# Minibinder variants against a Nudix hydrolase domain-containing protein

Target, a Nudix hydrolase domain-containing protein: MTALVSCDHTSVGVLIFSTAGLLVFERATPPTGIAPVAGHIDQHGSPEQAAIAEVAEEVGLTVTHLHPLLTVWRPNQCRRPGDGEIGHRWWIYQAQATGPLRPSSREVRAPRWIYPDQLQQYAHRTAAYAAGNISEPEFAAQPGLTPVWVRFLHDLRLLTTPGDALAQIDEII

Starting binder: NNLFPTGPEGQARRALNDAISEAALALYRFPQAVSHFANAGPDDPELIAKLEAVIEALREFIRKLREVIRRAQ

This is the structural model for those sequences.
Amino acid sequence: MTALVSCDHTSVGVLIFSTAGLLVFERATPPTGIAPVAGHIDQHGSPEQAAIAEVAEEVGLTVTHLHPLLTVWRPNQCRRPGDGEIGHRWWIYQAQATGPLRPSSREVRAPRWIYPDQLQQYAHRTAAYAAGNISEPEFAAQPGLTPVWVRFLHDLRLLTTPGDALAQIDEII
Amino acid sequence: NNLFPTGPEGQARRALNDAISEAALALYRFPQAVSHFANAGPDDPELIAKLEAVIEALREFIRKLREVIRRAQ
């Protein structure tokens, strides 16, 4: 058994759009939820290089256009061992990509392209989970968005969430 | 973005890439506006608002496409 790589307090996130929608998937690793491509920078170099590498690694696509959307610190949990500080510096990108999907079974389950209504439904489910109306096993069986992604997509104006619900979601990122 | 050198040529390539990205986002939003209108019946009290949303989404998409053309020239 090899030791886990330590958390470097970085992450990239990549919103891949096509005519079929936004690419999301069920995370195969914690935290539970529906999310777009994301991962630590590690040794990939720049945040842009990491974004391109993560898209290839997680879903097998080749990025053709990359546009920065947001850079922010969030105190979200990480599965990796760390130094006691909780959170990551995030670089969020919009991307276009080509090629057939080749999802990594270690990281990705049930990849799909979704339109805004489905994204909004996932956010609603996460709000219900954060409010205590959906148990952890129920959420794991039929997830909404990973909580931190509700915050990002709200701030990017790709979905709406009432302020009280968003505050509850922020508490469990 | 790190693939675009500094200077006027690099700035022009970045601006074109940005315009393409904005057009792709506008396209992502457009089909659902169409679906909301297409599913409305003659008695839908929001029929006009749904049609206006389609028109606005189309105008925005055309605007983004024209910006791509302008940057590509």

No experiments stand behind these structures and binding outcomes; all are computed predictions.

## The middle of the first helix

The first variant combined Ala24Gly and Tyr28Thr in the binder's first helix, and predicted binding deteriorated. Ala24 had rested against target Gln96, and Tyr28 against target Phe17, Gly21, Leu22, Tyr115 and Pro116. The variant could not be placed reliably on the target. Losing the aromatic ring or loosening the helix with glycine could each have been responsible.

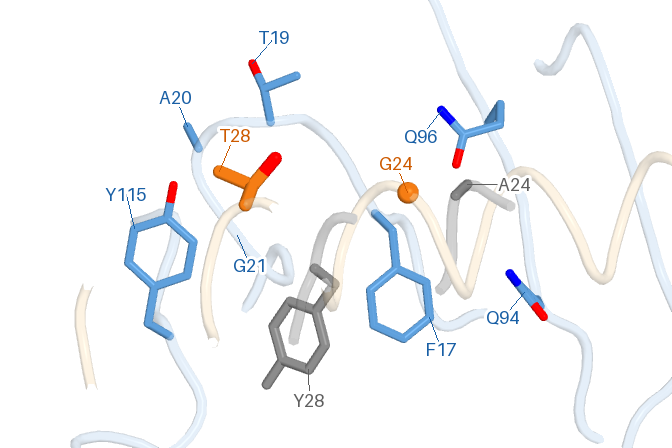
Ala24Gly and Tyr28Thr on the earlier pose, with old side chains gray, new ones orange and target residues, including Phe17, Gln96 and Tyr115, blue. Dashes in these pictures mark polar contacts in a single prediction; the description keeps to bonds found in a majority of the models.

With Leu25Ser and Arg29Gln, the starting binder was predicted to bind less strongly. Leu25 had touched target Phe17, and Arg29 had hydrogen-bonded to the backbone of target Arg157. No dependable pose emerged. Both replacements were shorter and may have fallen out of reach of those partners, but their effects could not be separated.

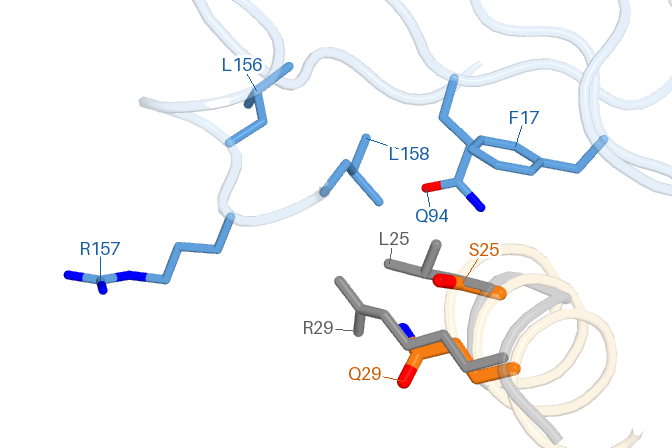
Leu25Ser and Arg29Gln on the earlier pose, with target Phe17, Arg157 and Leu158.

## The N-terminal loop and the helix's binding face

Asn2Asp in the binder was expected to leave affinity essentially intact. Neither side chain at this loop position made lasting contact with the target, which probably explained why the added charge mattered little.

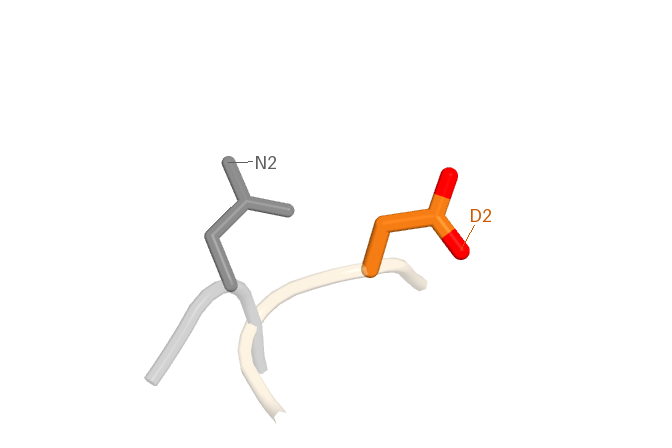
Asn2Asp, with the old binder laid onto the new pose and no target residue close enough to draw.

Asn17Leu and Gln32Asp were made together in the first helix, with little change in predicted binding. Leu17 stayed against target His65, and a backbone hydrogen bond to target Gln96 replaced Asn17's bond to the target's Leu66 backbone. Gln32 had touched target Pro116 and bonded to Asp117, whereas Asp32 only grazed target Gln120 and Leu159. As the pose shifted, binder Asp18, Ser21 and Glu22 gained hydrogen bonds, perhaps offsetting the losses.

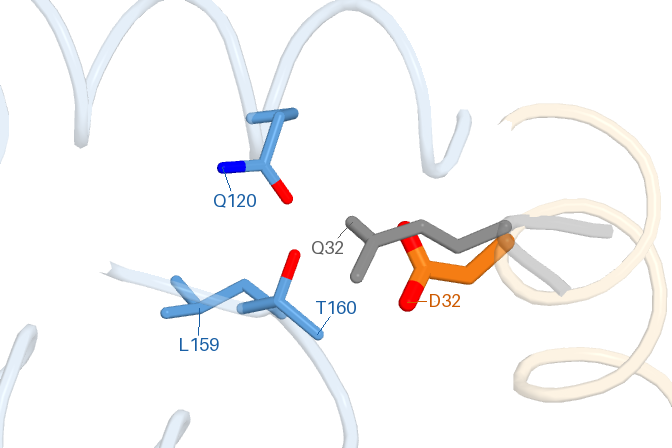
Gln32Asp, with the old binder laid onto the new pose beside target Gln120, Leu159 and Thr160.

The takeaway for Ser21Asn was that predicted binding held steady. In the first helix, Ser21 had lain against target His67, its backbone bonded to target Gln94. Asn21 touched target Leu69 and hydrogen-bonded to the target's Gln94 and Pro68 backbone. The pose moved and binder Asp18 lost its bond to target His67, suggesting a roughly even trade.

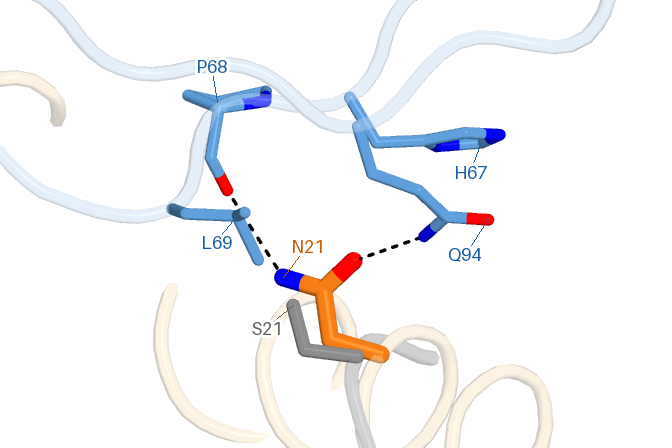
Ser21Asn, with the old binder laid onto the new pose beside target His67, Pro68, Leu69 and Gln94.

## Around target Phe17 and Arg157

Given Leu25His alone, the binder was predicted to hold the target less strongly. Leu25's contact with target Phe17 gave way to a complex that could not be modelled with confidence. Histidine's rigid, polar ring probably suited this nonpolar surface less well than leucine, consistent with the earlier variant containing serine here.

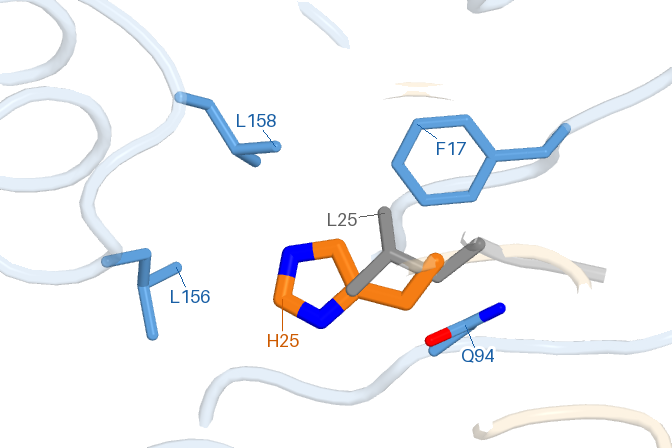
Leu25His with target Phe17, Gln94, Leu156 and Leu158.

Tyr28Leu with Arg29Glu was expected to lower affinity. The pair removed both the ring lying between target Phe17 and Pro116 and the hydrogen-bond donor to the target's Arg157 backbone, and left the pose uncertain. Glutamate's charged side chain cannot donate such a bond, though either substitution might have caused the decline. The starting binder remained the best design so far.

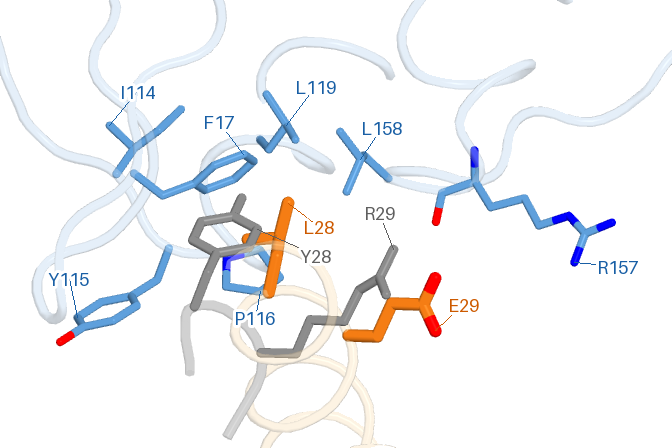
Tyr28Leu and Arg29Glu with target Phe17, Tyr115, Pro116 and Arg157.

Arg29Lys was made alone, and the predicted outcome was an improvement. Where arginine had bonded to the backbone of target Arg157, lysine bonded to that of Leu156 and lay along target Arg157 and Leu158. The pose shifted, adding hydrogen bonds from binder Asp18 to target His65 and from binder Ser21 to target Gln96, while some contacts lapsed, including binder Pro31 against target Tyr115. The benefit may have come from this reseating as much as from lysine's local fit. This became the best design so far, and Lys29 was carried forward.

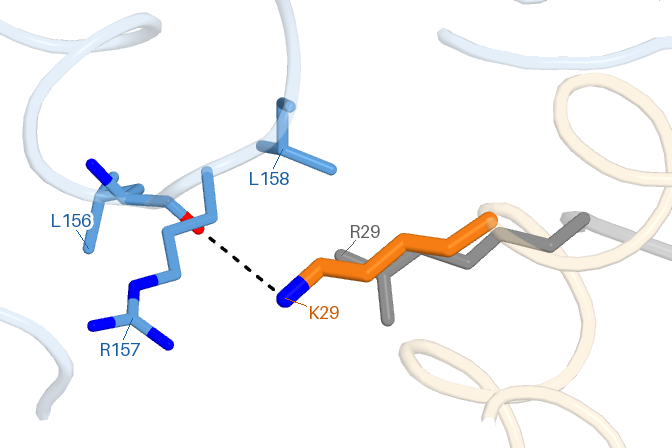
Arg29Lys with target Leu156, Arg157 and Leu158.

## Hydrogen-bonding groups along the helix

For Asp18Ile, modelled binding deteriorated relative to the Lys29 design. Asp18 had hydrogen-bonded to target His65 and His67, and with isoleucine no reliable placement was found. A carboxylate can accept hydrogen bonds from histidines, which a hydrocarbon side chain cannot, so the loss of that pairing was a likely cause.

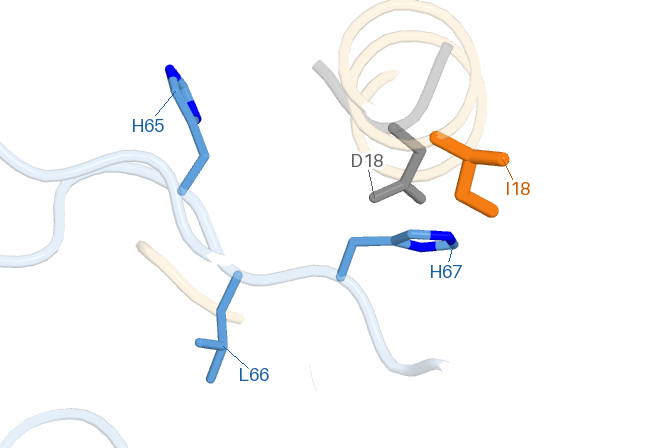
Asp18Ile with target His65, Leu66 and His67.

Carrying Lys29Leu, the binder was predicted to bind less strongly. Leucine offered nonpolar surface but no amine to bond to the target's Leu156 backbone, and the pose became uncertain. This suggested that position 29 needed reach and a hydrogen-bonding tip as well as contact with target Arg157 and Leu158.

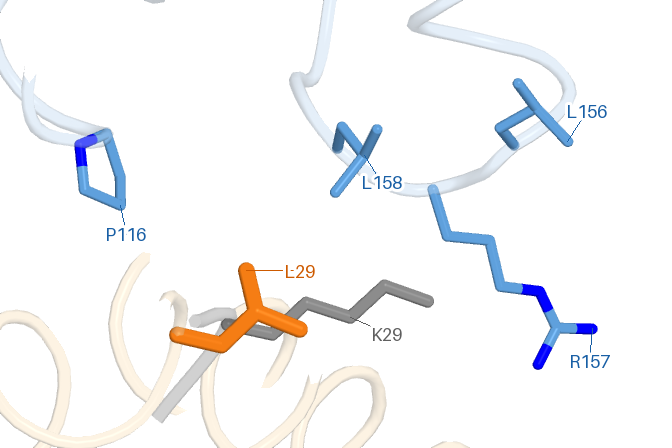
Lys29Leu with target Pro116, Leu156, Arg157 and Leu158.

Tyr28Phe in the binder was expected to preserve affinity. Phenylalanine gave up the hydrogen bond to the target's Ile114 backbone and the contact with Tyr115, but stayed among target Phe17, Gly21, Leu22, Pro116 and Leu158. The ring appeared to matter more than the hydroxyl, although a new bond from binder Arg14 to the target's Leu66 backbone may have compensated. Tyr28 was retained.

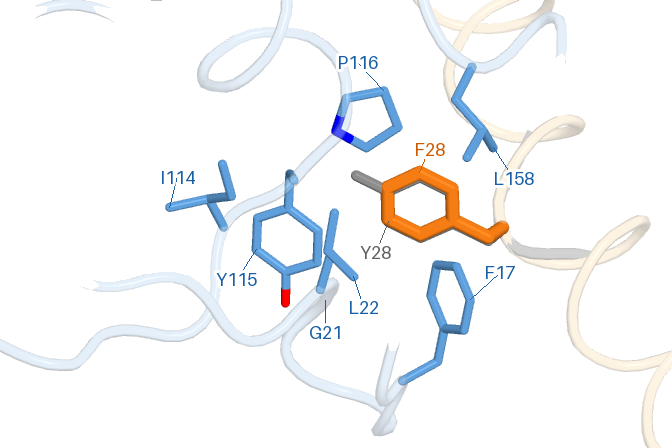
Tyr28Phe with target Phe17, Leu22, Ile114, Pro116 and Leu158.

## Near target His65 and Gln96

Leu3Tyr was introduced in the binder's N-terminal loop, with no appreciable change in predicted binding. Leu3 had nestled against target Ile52, Val63, Thr64 and His65. The bulkier tyrosine found no stable contact, and binder Phe4 also left target Glu48, implying that these loop contacts contributed little.

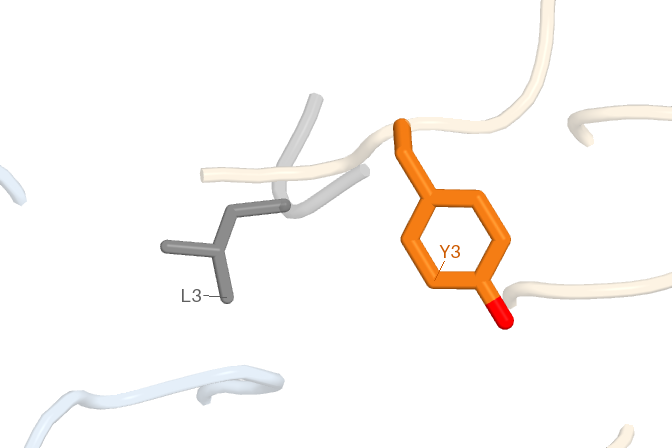
Leu3Tyr, with the old binder laid onto the new pose and no target residue within drawing range.

The result for Ile20Lys was that computed binding held steady. Both isoleucine and lysine merely brushed target Gln96, so this helix position was probably exposed enough to accommodate a charge. The substitution was not kept.

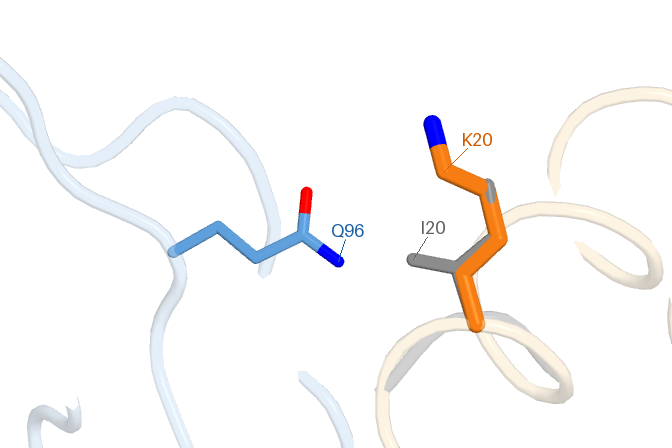
Ile20Lys with target Gln96.

## Around target Pro116 and the helix's far end

With Ile20Gln and Tyr28Phe together, the binder was predicted to bind less strongly. Gln20 still only skimmed target Gln96. Phe28 lost the bond to target Ile114 but kept the ring's other neighbours and added target Leu119. Elsewhere, binder Gln32 engaged target Leu158, and binder Leu3 left target Val63. Since Tyr28Phe alone had been neutral, Gln20 or the combination was implicated, but the contacts did not explain why.

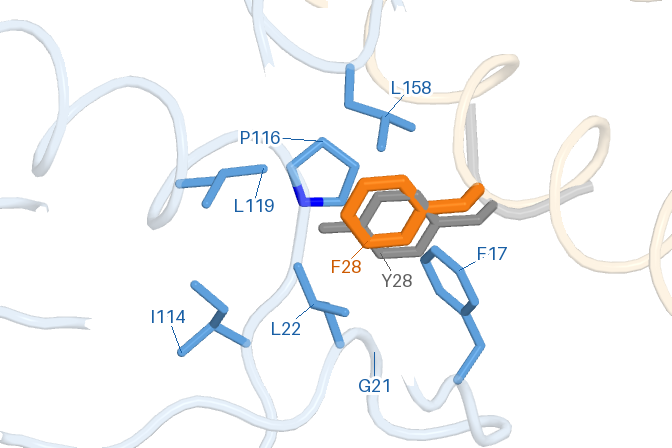
Tyr28Phe with target Phe17, Ile114, Pro116, Leu119 and Leu158.

Asp18Ile with Tyr28Gln was expected to lower affinity sharply. The variant lacked both the carboxylate facing target His65 and His67 and the ring covering the target's Phe17 patch, and yielded no trustworthy pose. The decline was larger than for Asp18Ile alone, suggesting that flexible, polar glutamine was a poor stand-in for the aromatic ring.

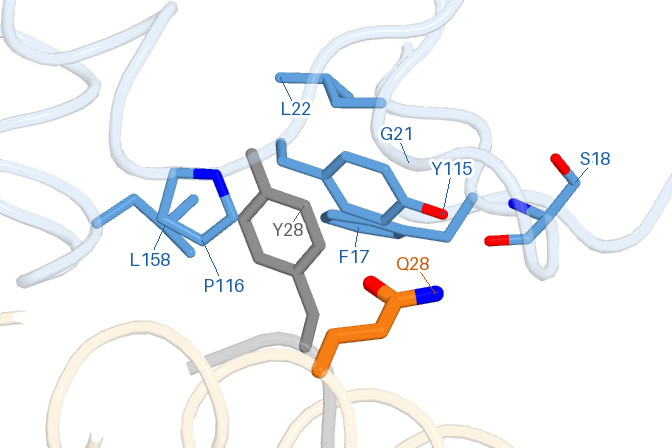
Tyr28Gln on the earlier pose, with target Phe17, Leu22, Tyr115 and Pro116.

Asn39Gln was made toward the far end of the first helix, and predicted binding stayed about the same. Neither amide engaged the target consistently, and binder Leu3 lost contact with target His65 at no evident cost. The Lys29 design remained the best design so far.

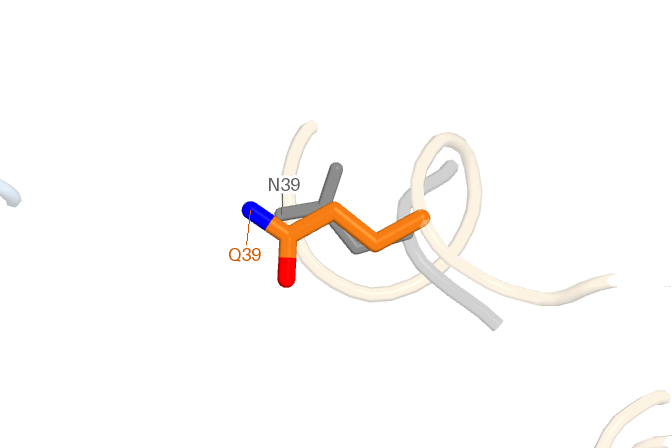
Asn39Gln, with no target residue near enough to be shown.

The takeaway for Pro31Met was a large improvement in predicted binding. Pro31 had no persistent target contact in the Lys29 design, whereas Met31 settled against target Tyr115 and Pro116, and binder Gln32 gained contact with target Leu158. Methionine's flexible, nonpolar side chain plausibly suited those rings. Replacing proline, which lacks the backbone amide hydrogen used in helical bonding, may also have steadied the helix. Met31 joined Lys29 in the best design so far.

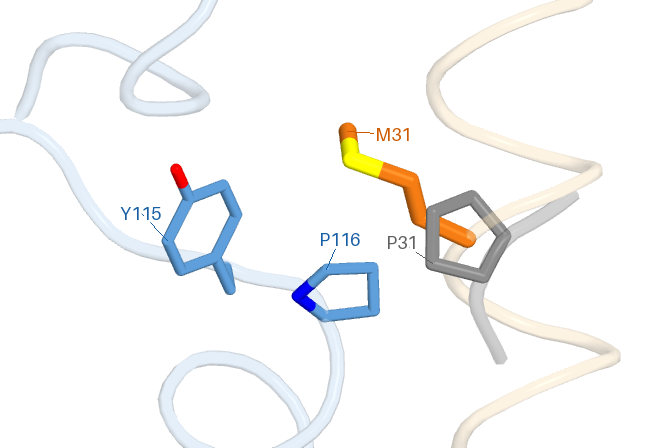
Pro31Met with target Tyr115 and Pro116.

## The target loop from Arg157 to Thr160

With Lys29Arg and Gln32Lys, that design was predicted to bind more strongly. Arg29 kept the bond to the target's Leu156 backbone and the contact with target Arg157, despite their like charges, but no longer touched target Leu158. Lys32 stayed against target Pro116 and Leu158, added Leu159, and bonded to the target backbone at Arg157 instead of Leu158. Binder Tyr28 also reached target Leu119. Lysine's length may have suited this loop, but neither substitution could be credited alone. Both were kept, although lysine had earlier outranked arginine at position 29, so that preference may have depended on neighbouring residues.

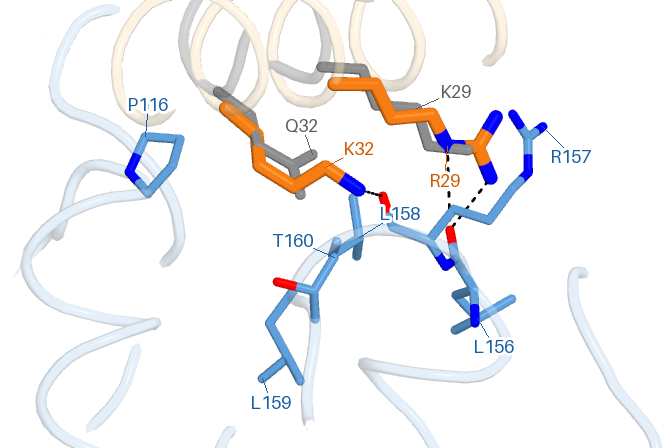
Lys29Arg and Gln32Lys with target Pro116 and Leu156 through Thr160.

## The whole interface

The best design overall differed from the start by Pro31Met and Gln32Lys. It ranked far above the start in predicted binding, with a confidently modelled interface.

Its sequence was: NNLFPTGPEGQARRALNDAISEAALALYRFMKAVSHFANAGPDDPELIAKLEAVIEALREFIRKLREVIRRAQ

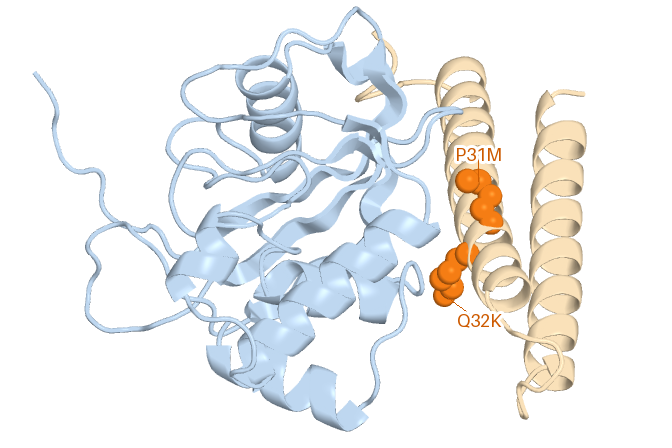
The final complex, with the target pale blue, the binder pale orange and side chains that differ from the start as orange spheres.

The predictions favored a helix presenting nonpolar side chains to the target's Phe17, Tyr115, Pro116 and Leu158. In the binder, that meant leucine at 25, an aromatic ring at 28 and methionine rather than proline at 31. Polar contacts flanked this patch. On one side, binder Asp18 paired with target His65 and His67. On the other, lysine or arginine at binder position 29 bonded to the target backbone around Leu156 and Arg157, joined by lysine at 32, which was tested only alongside Lys29Arg.

Binder positions 2, 3, 21 and 39 tolerated the substitutions tried, while position 20 gave mixed results. The predictions argued against replacing the hydrogen-bonding side chains at 18 or 29 with hydrocarbons, against polar residues at 25 and, on the evidence of paired substitutions only, against giving up the ring at 28.